# Side-chain edits in a nanobody designed against a chorismate mutase domain-containing protein

Target, a chorismate mutase domain-containing protein: MPEPKDSIGRQQQIRQEDSAAIDQQIARLEEDIRRLKIDFDIYFNGGSKRAPHEARGRVEAQIKKLSDNRSLNYAQRYLLTSIISRYHSYRELWRRIMKERNEPFF

Starting nanobody (VHH): EVQLVESGGGLVQAGGSLRLSCAASGFTVEFWLMGWYRQAPGKQRVVVASILTGDSTFYPDSVKGRFTISRDNAKNTVYLQMNSLKPEDTAVYYCAKKGKGGGNSFHWGQGTQVTVSS

Computed backbone of the complex, before any changes:
Amino acid sequence: MPEPKDSIGRQQQIRQEDSAAIDQQIARLEEDIRRLKIDFDIYFNGGSKRAPHEARGRVEAQIKKLSDNRSLNYAQRYLLTSIISRYHSYRELWRRIMKERNEPFF
Amino acid sequence: EVQLVESGGGLVQAGGSLRLSCAASGFTVEFWLMGWYRQAPGKQRVVVASILTGDSTFYPDSVKGRFTISRDNAKNTVYLQMNSLKPEDTAVYYCAKKGKGGGNSFHWGQGTQVTVSS
Repeated sequence: MPEPKDSIGRQQQIRQEDSAAIDQQIARLEEDIRRLKIDFDIYFNGGSKRAPHEARGRVEAQIKKLSDNRSLNYAQRYLLTSIISRYHSYRELWRRIMKERNEPFF
Repeated sequence: EVQLVESGGGLVQAGGSLRLSCAASGFTVEFWLMGWYRQAPGKQRVVVASILTGDSTFYPDSVKGRFTISRDNAKNTVYLQMNSLKPEDTAVYYCAKKGKGGGNSFHWGQGTQVTVSS
């Protein structure tokens, strides 16, 4: 794409690039949550030796980063809120399972 | 105290259906691998259905498409829907809870008899 000729065009292009990056981060978060749920299911059913707490920590860091980002538009904020709500439902279920099994959960 | 109480067995004609129930207490059925096993006279106890903590299910080929395991977490109960029953399905059916870890440690109910007549 040609470079914008004025400062208004440059600011619009920067905002569109920032918004696309935010969309990509939200999509990555949703995929990482989907993968994390699979990894916890594998763990609970004896398919791995360790609970995937490192991956959970990375997901929670992604959530904090996106939640603190003041540049999200309304649609991005709405989508992020629904993803976070779904994550917290999974996290609460995992916490209850680990408690019943006498396993630590941070 | 882990307890598993099976019910719903009985005599049924070939082609018929039965639904077995397993009322559980002392643990949360949603949080453990649960299964149905059967034992015919003179044979080993074998799995016929299992349901994992992620709600994935497993069936051996001998019952696949005919048997369905499910659970009702509000009632803390596991079910086995058995359709298109055959005389070779005749056995004592057991509900099982897998213990913690990767081994074959299970808690068992007392079993319920299913008899399929031709």

The site combines two stretches of the target. One holds the helical residues Asp41, Phe44 and Asn45 and the loop residues Gly46, Ser48 and Lys49. The other runs along a helix through Leu93, Arg96, Ile97, Glu100 and Arg101 to Glu103 in a loop. The nanobody faces this surface with its three binding loops, CDR1, CDR2 and CDR3.

All edits are in the binder, and numbering is sequential along each chain, without an antibody scheme. None of these nanobodies has been made or assayed, so all structures and outcomes are predictions.

## CDR2 and its neighboring loops

Phe27Asn + Leu52Ala underperforms the starting design in silico by a wide margin. Before the edits, Phe27 in CDR1 only grazes target Glu100, while Leu52 in CDR2 rests against target Asn45. The variant has no reliably modelled binding position. Both edits remove hydrophobic bulk, but their effects cannot be separated.

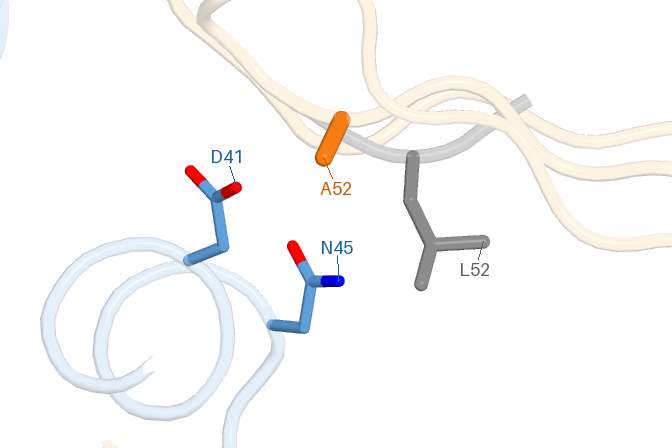
Leu52Ala beside target Asp41 and Asn45, with the old side chain in gray, the new one in orange and target residues in blue. Throughout, dashed lines are the polar contacts of just the one model drawn; the text follows the consensus of the predictions, so the two can differ.

Gly54Pro + Lys100Leu, also made from the starting design, is computed to be strongly unfavorable. Gly54 in CDR2 lies just within reach of target Asp41, and Lys100 in CDR3 hydrogen-bonds to the backbone of target Arg101 while leaning on Glu103. The variant's placement is uncertain. Leucine cannot make that hydrogen bond and proline restricts the backbone, so either edit could be responsible.

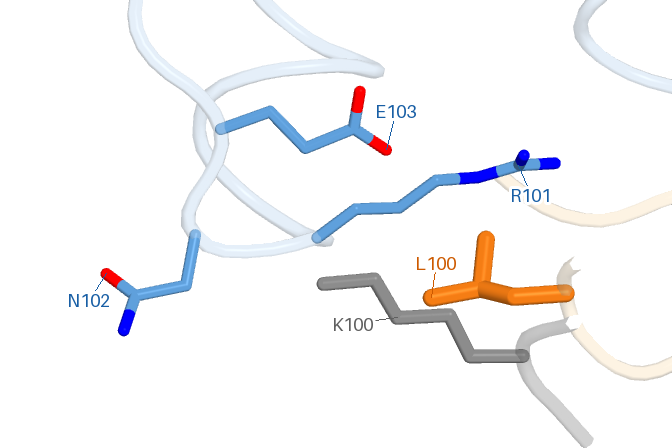
Lys100Leu with target Arg101, Asn102 and Glu103.

Gly102Pro outperforms the starting design in silico and becomes the best design so far. The glycine in CDR3 has no stable partner, whereas the proline ring sits against target Lys49. The gain may come from this added contact, from a stiffer loop, or from both.

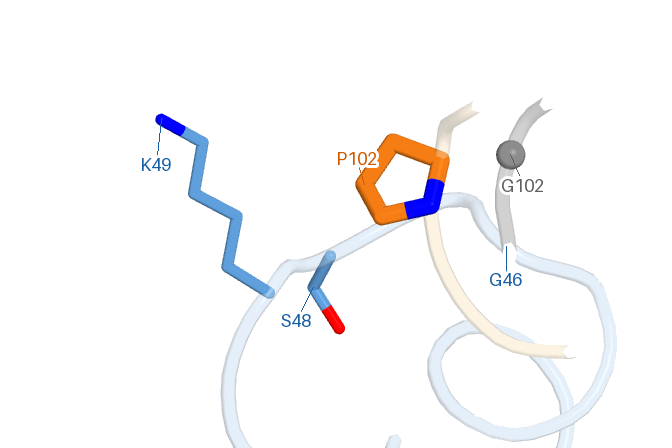
Gly102Pro with target Gly46, Ser48 and Lys49.

Leu52His is predicted to be harmless but brings no gain, and it is not kept. Histidine lies against target Asn45 as leucine does, which suggests that a moderately large side chain can cover this polar residue whether or not it is hydrophobic.

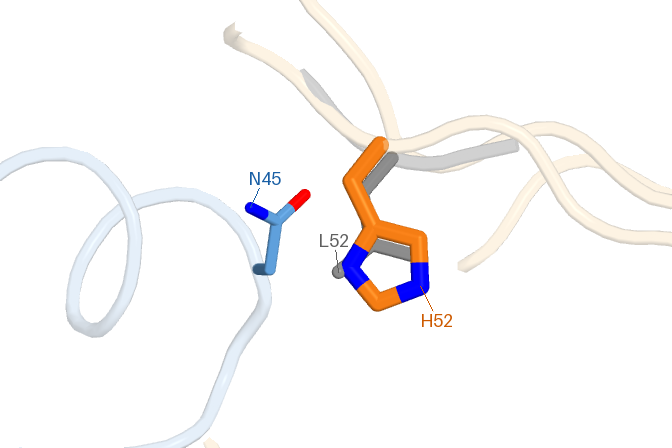
Leu52His next to target Asn45.

Gly54Lys is predicted to be very harmful. The glycine makes only glancing contact with target Asp41, and with lysine the binder cannot be placed with confidence. An opposite charge near Asp41 looks attractive, but the loop may need the small size or backbone freedom of glycine. That would also fit the earlier variant containing Gly54Pro.

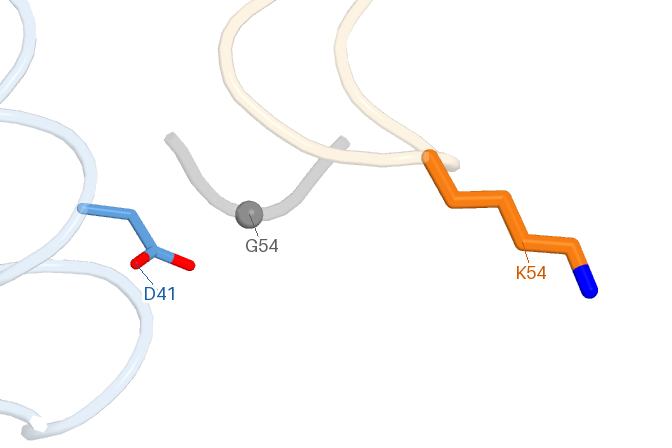
Gly54Lys near target Asp41, with the variant laid onto the earlier design's pose.

## CDR1 and CDR3 at target Glu100 and Asn45

Trp32His greatly underperforms the best design so far in silico. Trp32 in CDR1 donates a hydrogen bond to target Glu100 and lays its ring against target Arg101, while the variant yields no dependable complex. Histidine can also donate a hydrogen bond, but its smaller ring probably cannot serve both partners at once.

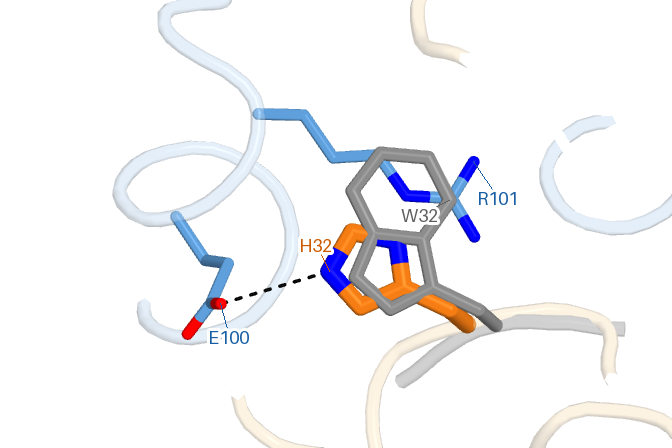
Trp32His with target Glu100 and Arg101.

Lys98Tyr is computed to be highly unfavorable. Lys98 in CDR3 only brushes target Asn45 and Gly46, yet tyrosine leaves the binding mode unresolved. Such light contacts do not explain so large a loss.

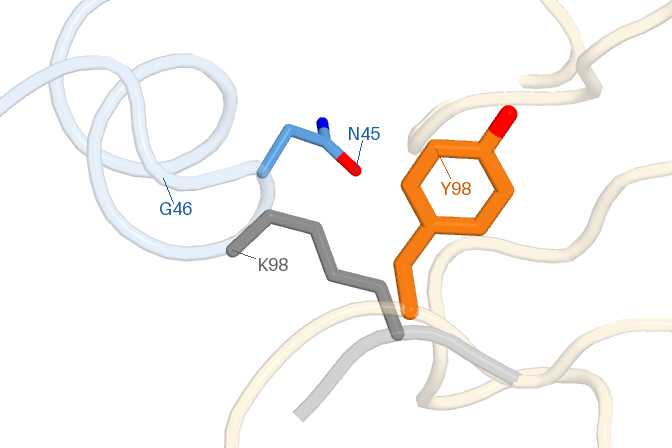
Lys98Tyr near target Asn45 and Gly46, with the variant superposed on the earlier design's pose.

At the same position, Lys98Val is predicted to be severely harmful, again with no trustworthy placement. Since a large aromatic and a small branched side chain both fare badly, excess bulk alone is an unlikely cause. The charge or flexible length of lysine may support the shape of CDR3.

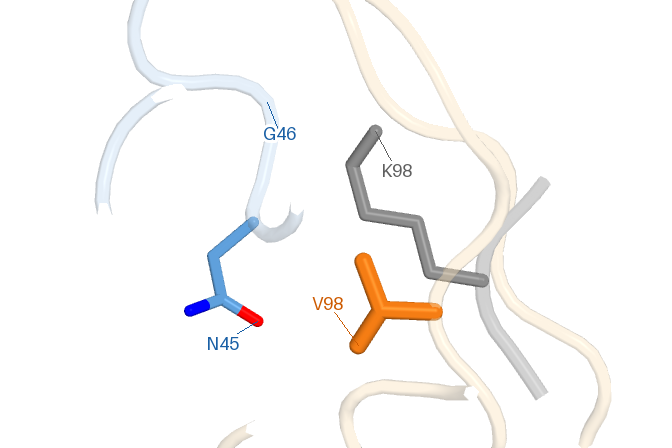
Lys98Val with target Asn45 and Gly46.

## The loop margins and the two target stretches

Asp55Gly + Gly99Asn is computed to be favorable, and both edits join Pro102 in the best design so far. Neither position 55 in CDR2 nor position 99 in CDR3 holds a lasting target contact before or after, so the contacts do not explain the gain. An effect on loop conformation is possible, but neither edit can be credited alone.

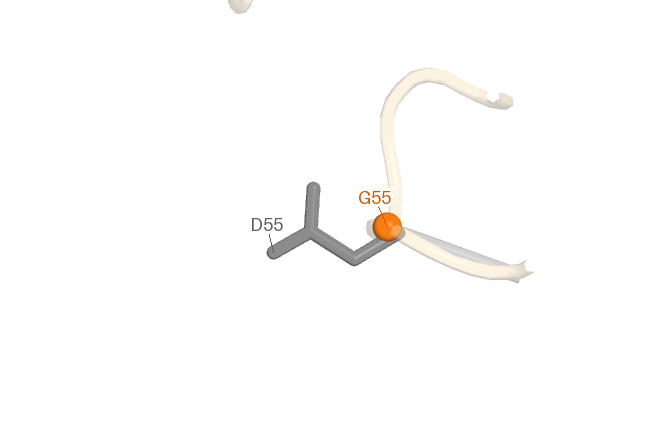
Asp55Gly, with no target residue close enough to be drawn.

Phe31Gln + Thr53Leu underperforms heavily in silico. Phe31 in CDR1 lies across target Arg96, Ile97 and Glu100 and makes a backbone hydrogen bond to Arg101. Thr53 in CDR2 presses on target Phe44 and Asn45, bonding to Asn45 through both backbone and side chain. In the variant the binder sits differently: Gln31 merely skims target Asn102, and Leu53 meets target Glu100. Losing the aromatic ring on the helix is a plausible cause, although the paired edit may contribute.

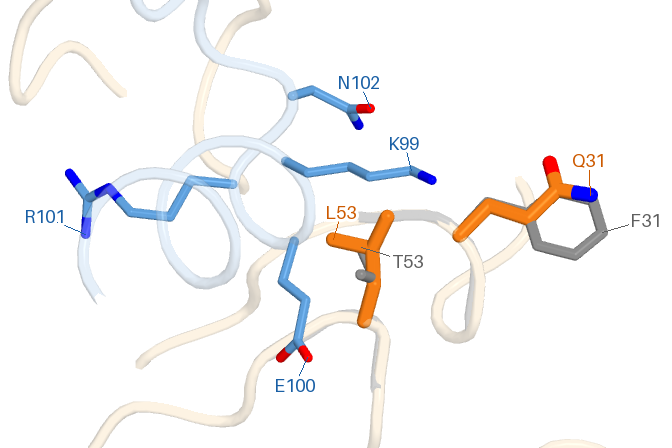
Phe31Gln + Thr53Leu with target Lys99, Glu100, Arg101 and Asn102, the old binder laid onto the new pose.

Lys100Gln is predicted to be harmful. In the best design so far, Lys100 forms a salt bridge with target Glu103 and a hydrogen bond to the backbone of target Arg101. Glutamine offers only a hydrogen bond to Glu103. Packing is also lost elsewhere, between binder Thr53 and target Asn45 and between binder Pro102 and target Lys49. The long, positive side chain thus appears to help seat the wider interface, consistent with the variant containing Lys100Leu.

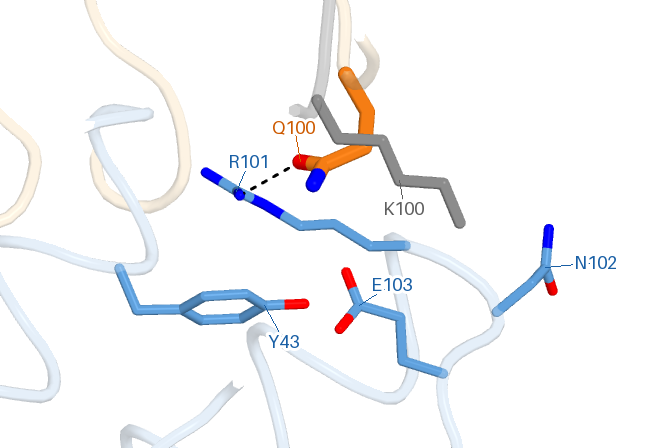
Lys100Gln with target Tyr43, Arg101, Asn102 and Glu103.

Thr53Val outperforms the best design so far in silico and is carried forward. Valine has nearly the shape of threonine, with a methyl group in place of the hydroxyl. It gives up the side-chain hydrogen bond to target Asn45 but keeps the backbone bond and the close fit against Phe44 and Asn45. A nonpolar group probably suits the neighborhood of Phe44 better, and the hydroxyl's bond may not repay the cost of removing it from water.

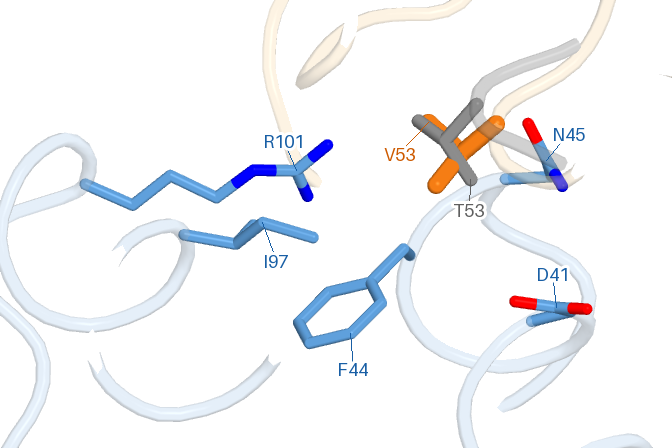
Thr53Val with target Asp41, Phe44, Asn45, Ile97 and Arg101.

Pro102Gly + Gly103Ser is computed to be roughly neutral and is not adopted. Returning to glycine removes the contact with target Lys49, and binder position 103 has no consistent partner as either residue. Given the earlier gain from Gly102Pro, a loss might be expected. Serine may compensate by limiting loop flexibility, or proline may matter less after the intervening edits.

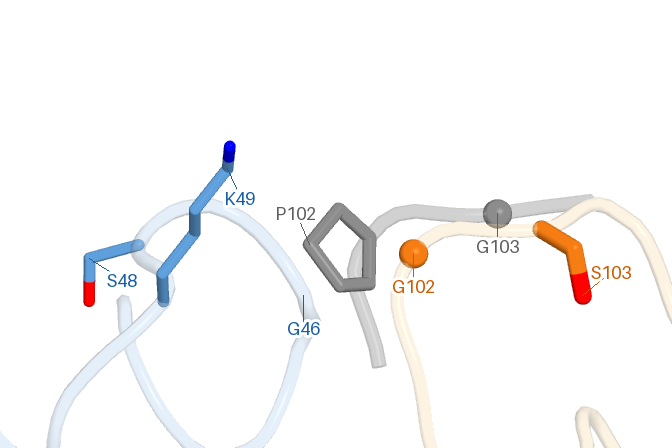
Pro102Gly + Gly103Ser with target Gly46, Ser48 and Lys49.

## CDR1 around target Glu100

Thr28Tyr is computed to be unfavorable. Thr28 hydrogen-bonds to target Glu100 through both its backbone and its hydroxyl. Tyrosine retains the backbone bond, but its side chain simply rests on the glutamate. Its hydroxyl presumably lies too far out to reach the carboxylate, and ring contact seems a poor substitute beside a charged group.

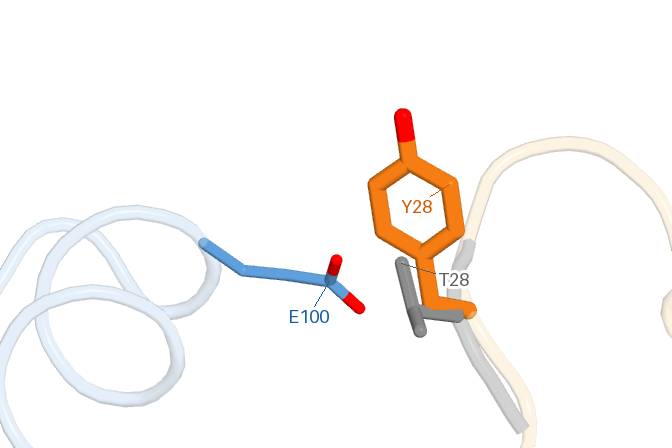
Thr28Tyr next to target Glu100.

Trp32Lys is predicted to be very harmful. The tryptophan that bonds to target Glu100 and covers Arg101 is removed, and no convincing bound arrangement emerges. Lysine could in principle pair with Glu100, but it lacks a flat face and brings positive charge near Arg101. Together with Trp32His, this points to a need for the broad indole ring as well as its donor.

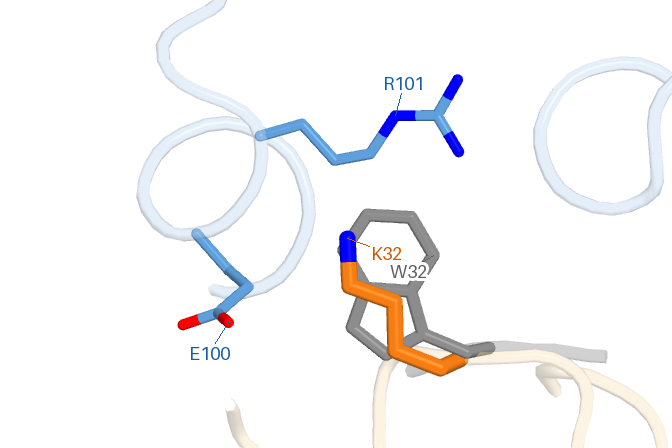
Trp32Lys with target Glu100 and Arg101.

## The target surface from Phe44 to Lys49

Leu33Phe + Val53Leu underperforms the best design so far in silico. Leu33 in CDR1 fits against target Asn45, which phenylalanine hardly reaches. Leu53 keeps the contact with target Phe44 and the backbone bond to Asn45, but its side chain trades Asn45 for target Ile97. Both larger residues loosen the packing around Asn45, which may explain the loss without showing which edit matters more.

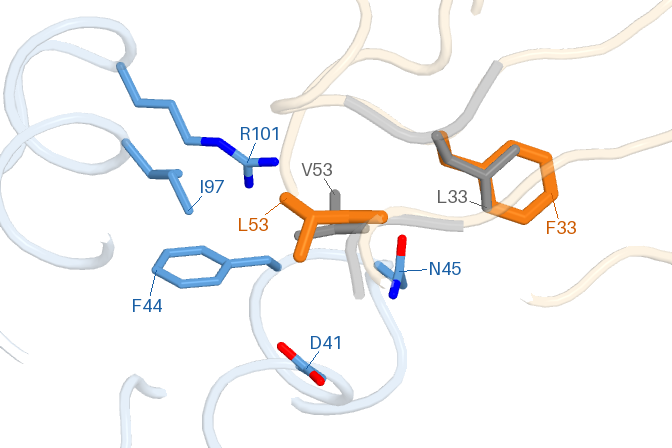
Leu33Phe + Val53Leu with target Asp41, Phe44, Asn45, Ile97 and Arg101.

Leu33Thr + Pro102Thr is predicted to make little difference, and the best design so far stands. Thr33 replaces the packing of leucine against target Asn45 with a hydrogen bond, while Thr102 lies against target Lys49 as proline does. Both partners stay engaged, which may account for the tolerance, although opposing effects could also cancel.

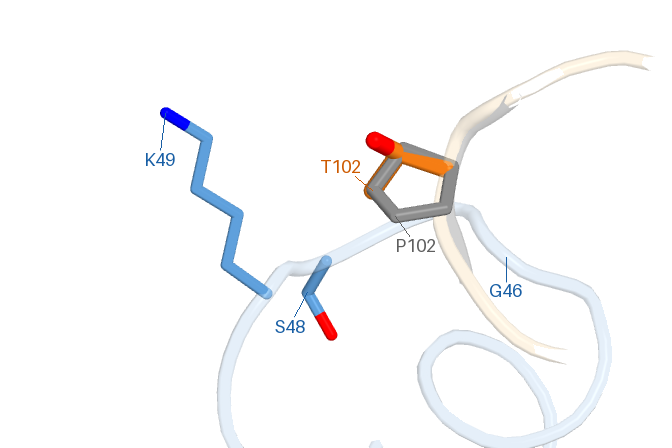
Pro102Thr with target Gly46, Ser48 and Lys49.

## The whole interface

The best design overall carries Thr53Val + Asp55Gly + Gly99Asn + Gly102Pro. It outperforms the starting design in silico by a large margin, and its interface is modelled with confidence.

Final nanobody: EVQLVESGGGLVQAGGSLRLSCAASGFTVEFWLMGWYRQAPGKQRVVVASILVGGSTFYPDSVKGRFTISRDNAKNTVYLQMNSLKPEDTAVYYCAKKNKGPGNSFHWGQGTQVTVSS

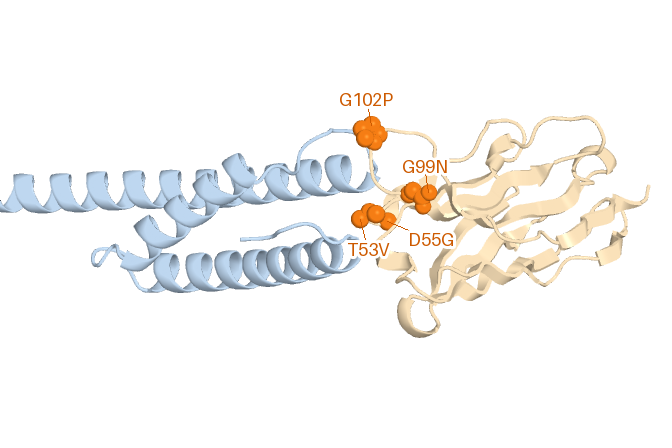
The whole final complex, with the target in pale blue, the binder in pale orange and the side chains that differ from the start as orange spheres.

Along the target stretch from Leu93 to Glu103, the predictions favor aromatic surface combined with well-placed polar groups. Binder position 28 suits a short hydrogen-bond donor such as threonine for target Glu100. Position 32 calls for tryptophan to engage target Glu100 and Arg101 together, and position 100 for lysine to reach target Glu103 and the Arg101 backbone. Binder Phe31 covers target Leu93, Arg96, Ile97 and Glu100, although no variant isolates its contribution.

Around target Phe44 and Asn45, the predictions favor a close fit from modest side chains: valine at binder position 53, leucine or histidine at 52, and leucine or possibly threonine at 33. Proline at binder position 102 adds contact with target Lys49 but appears replaceable. Binder Gly55 and Asn99 are favored as a pair, with no steady target contact.

The predictions argue against replacing binder Trp32 with histidine or lysine, removing the charge of Lys100, placing tyrosine at 28, or enlarging positions 33 and 53 together. They also favor retaining binder Gly54 and Lys98, where every replacement tried is computed to be strongly unfavorable even though both residues make only light contact with the target.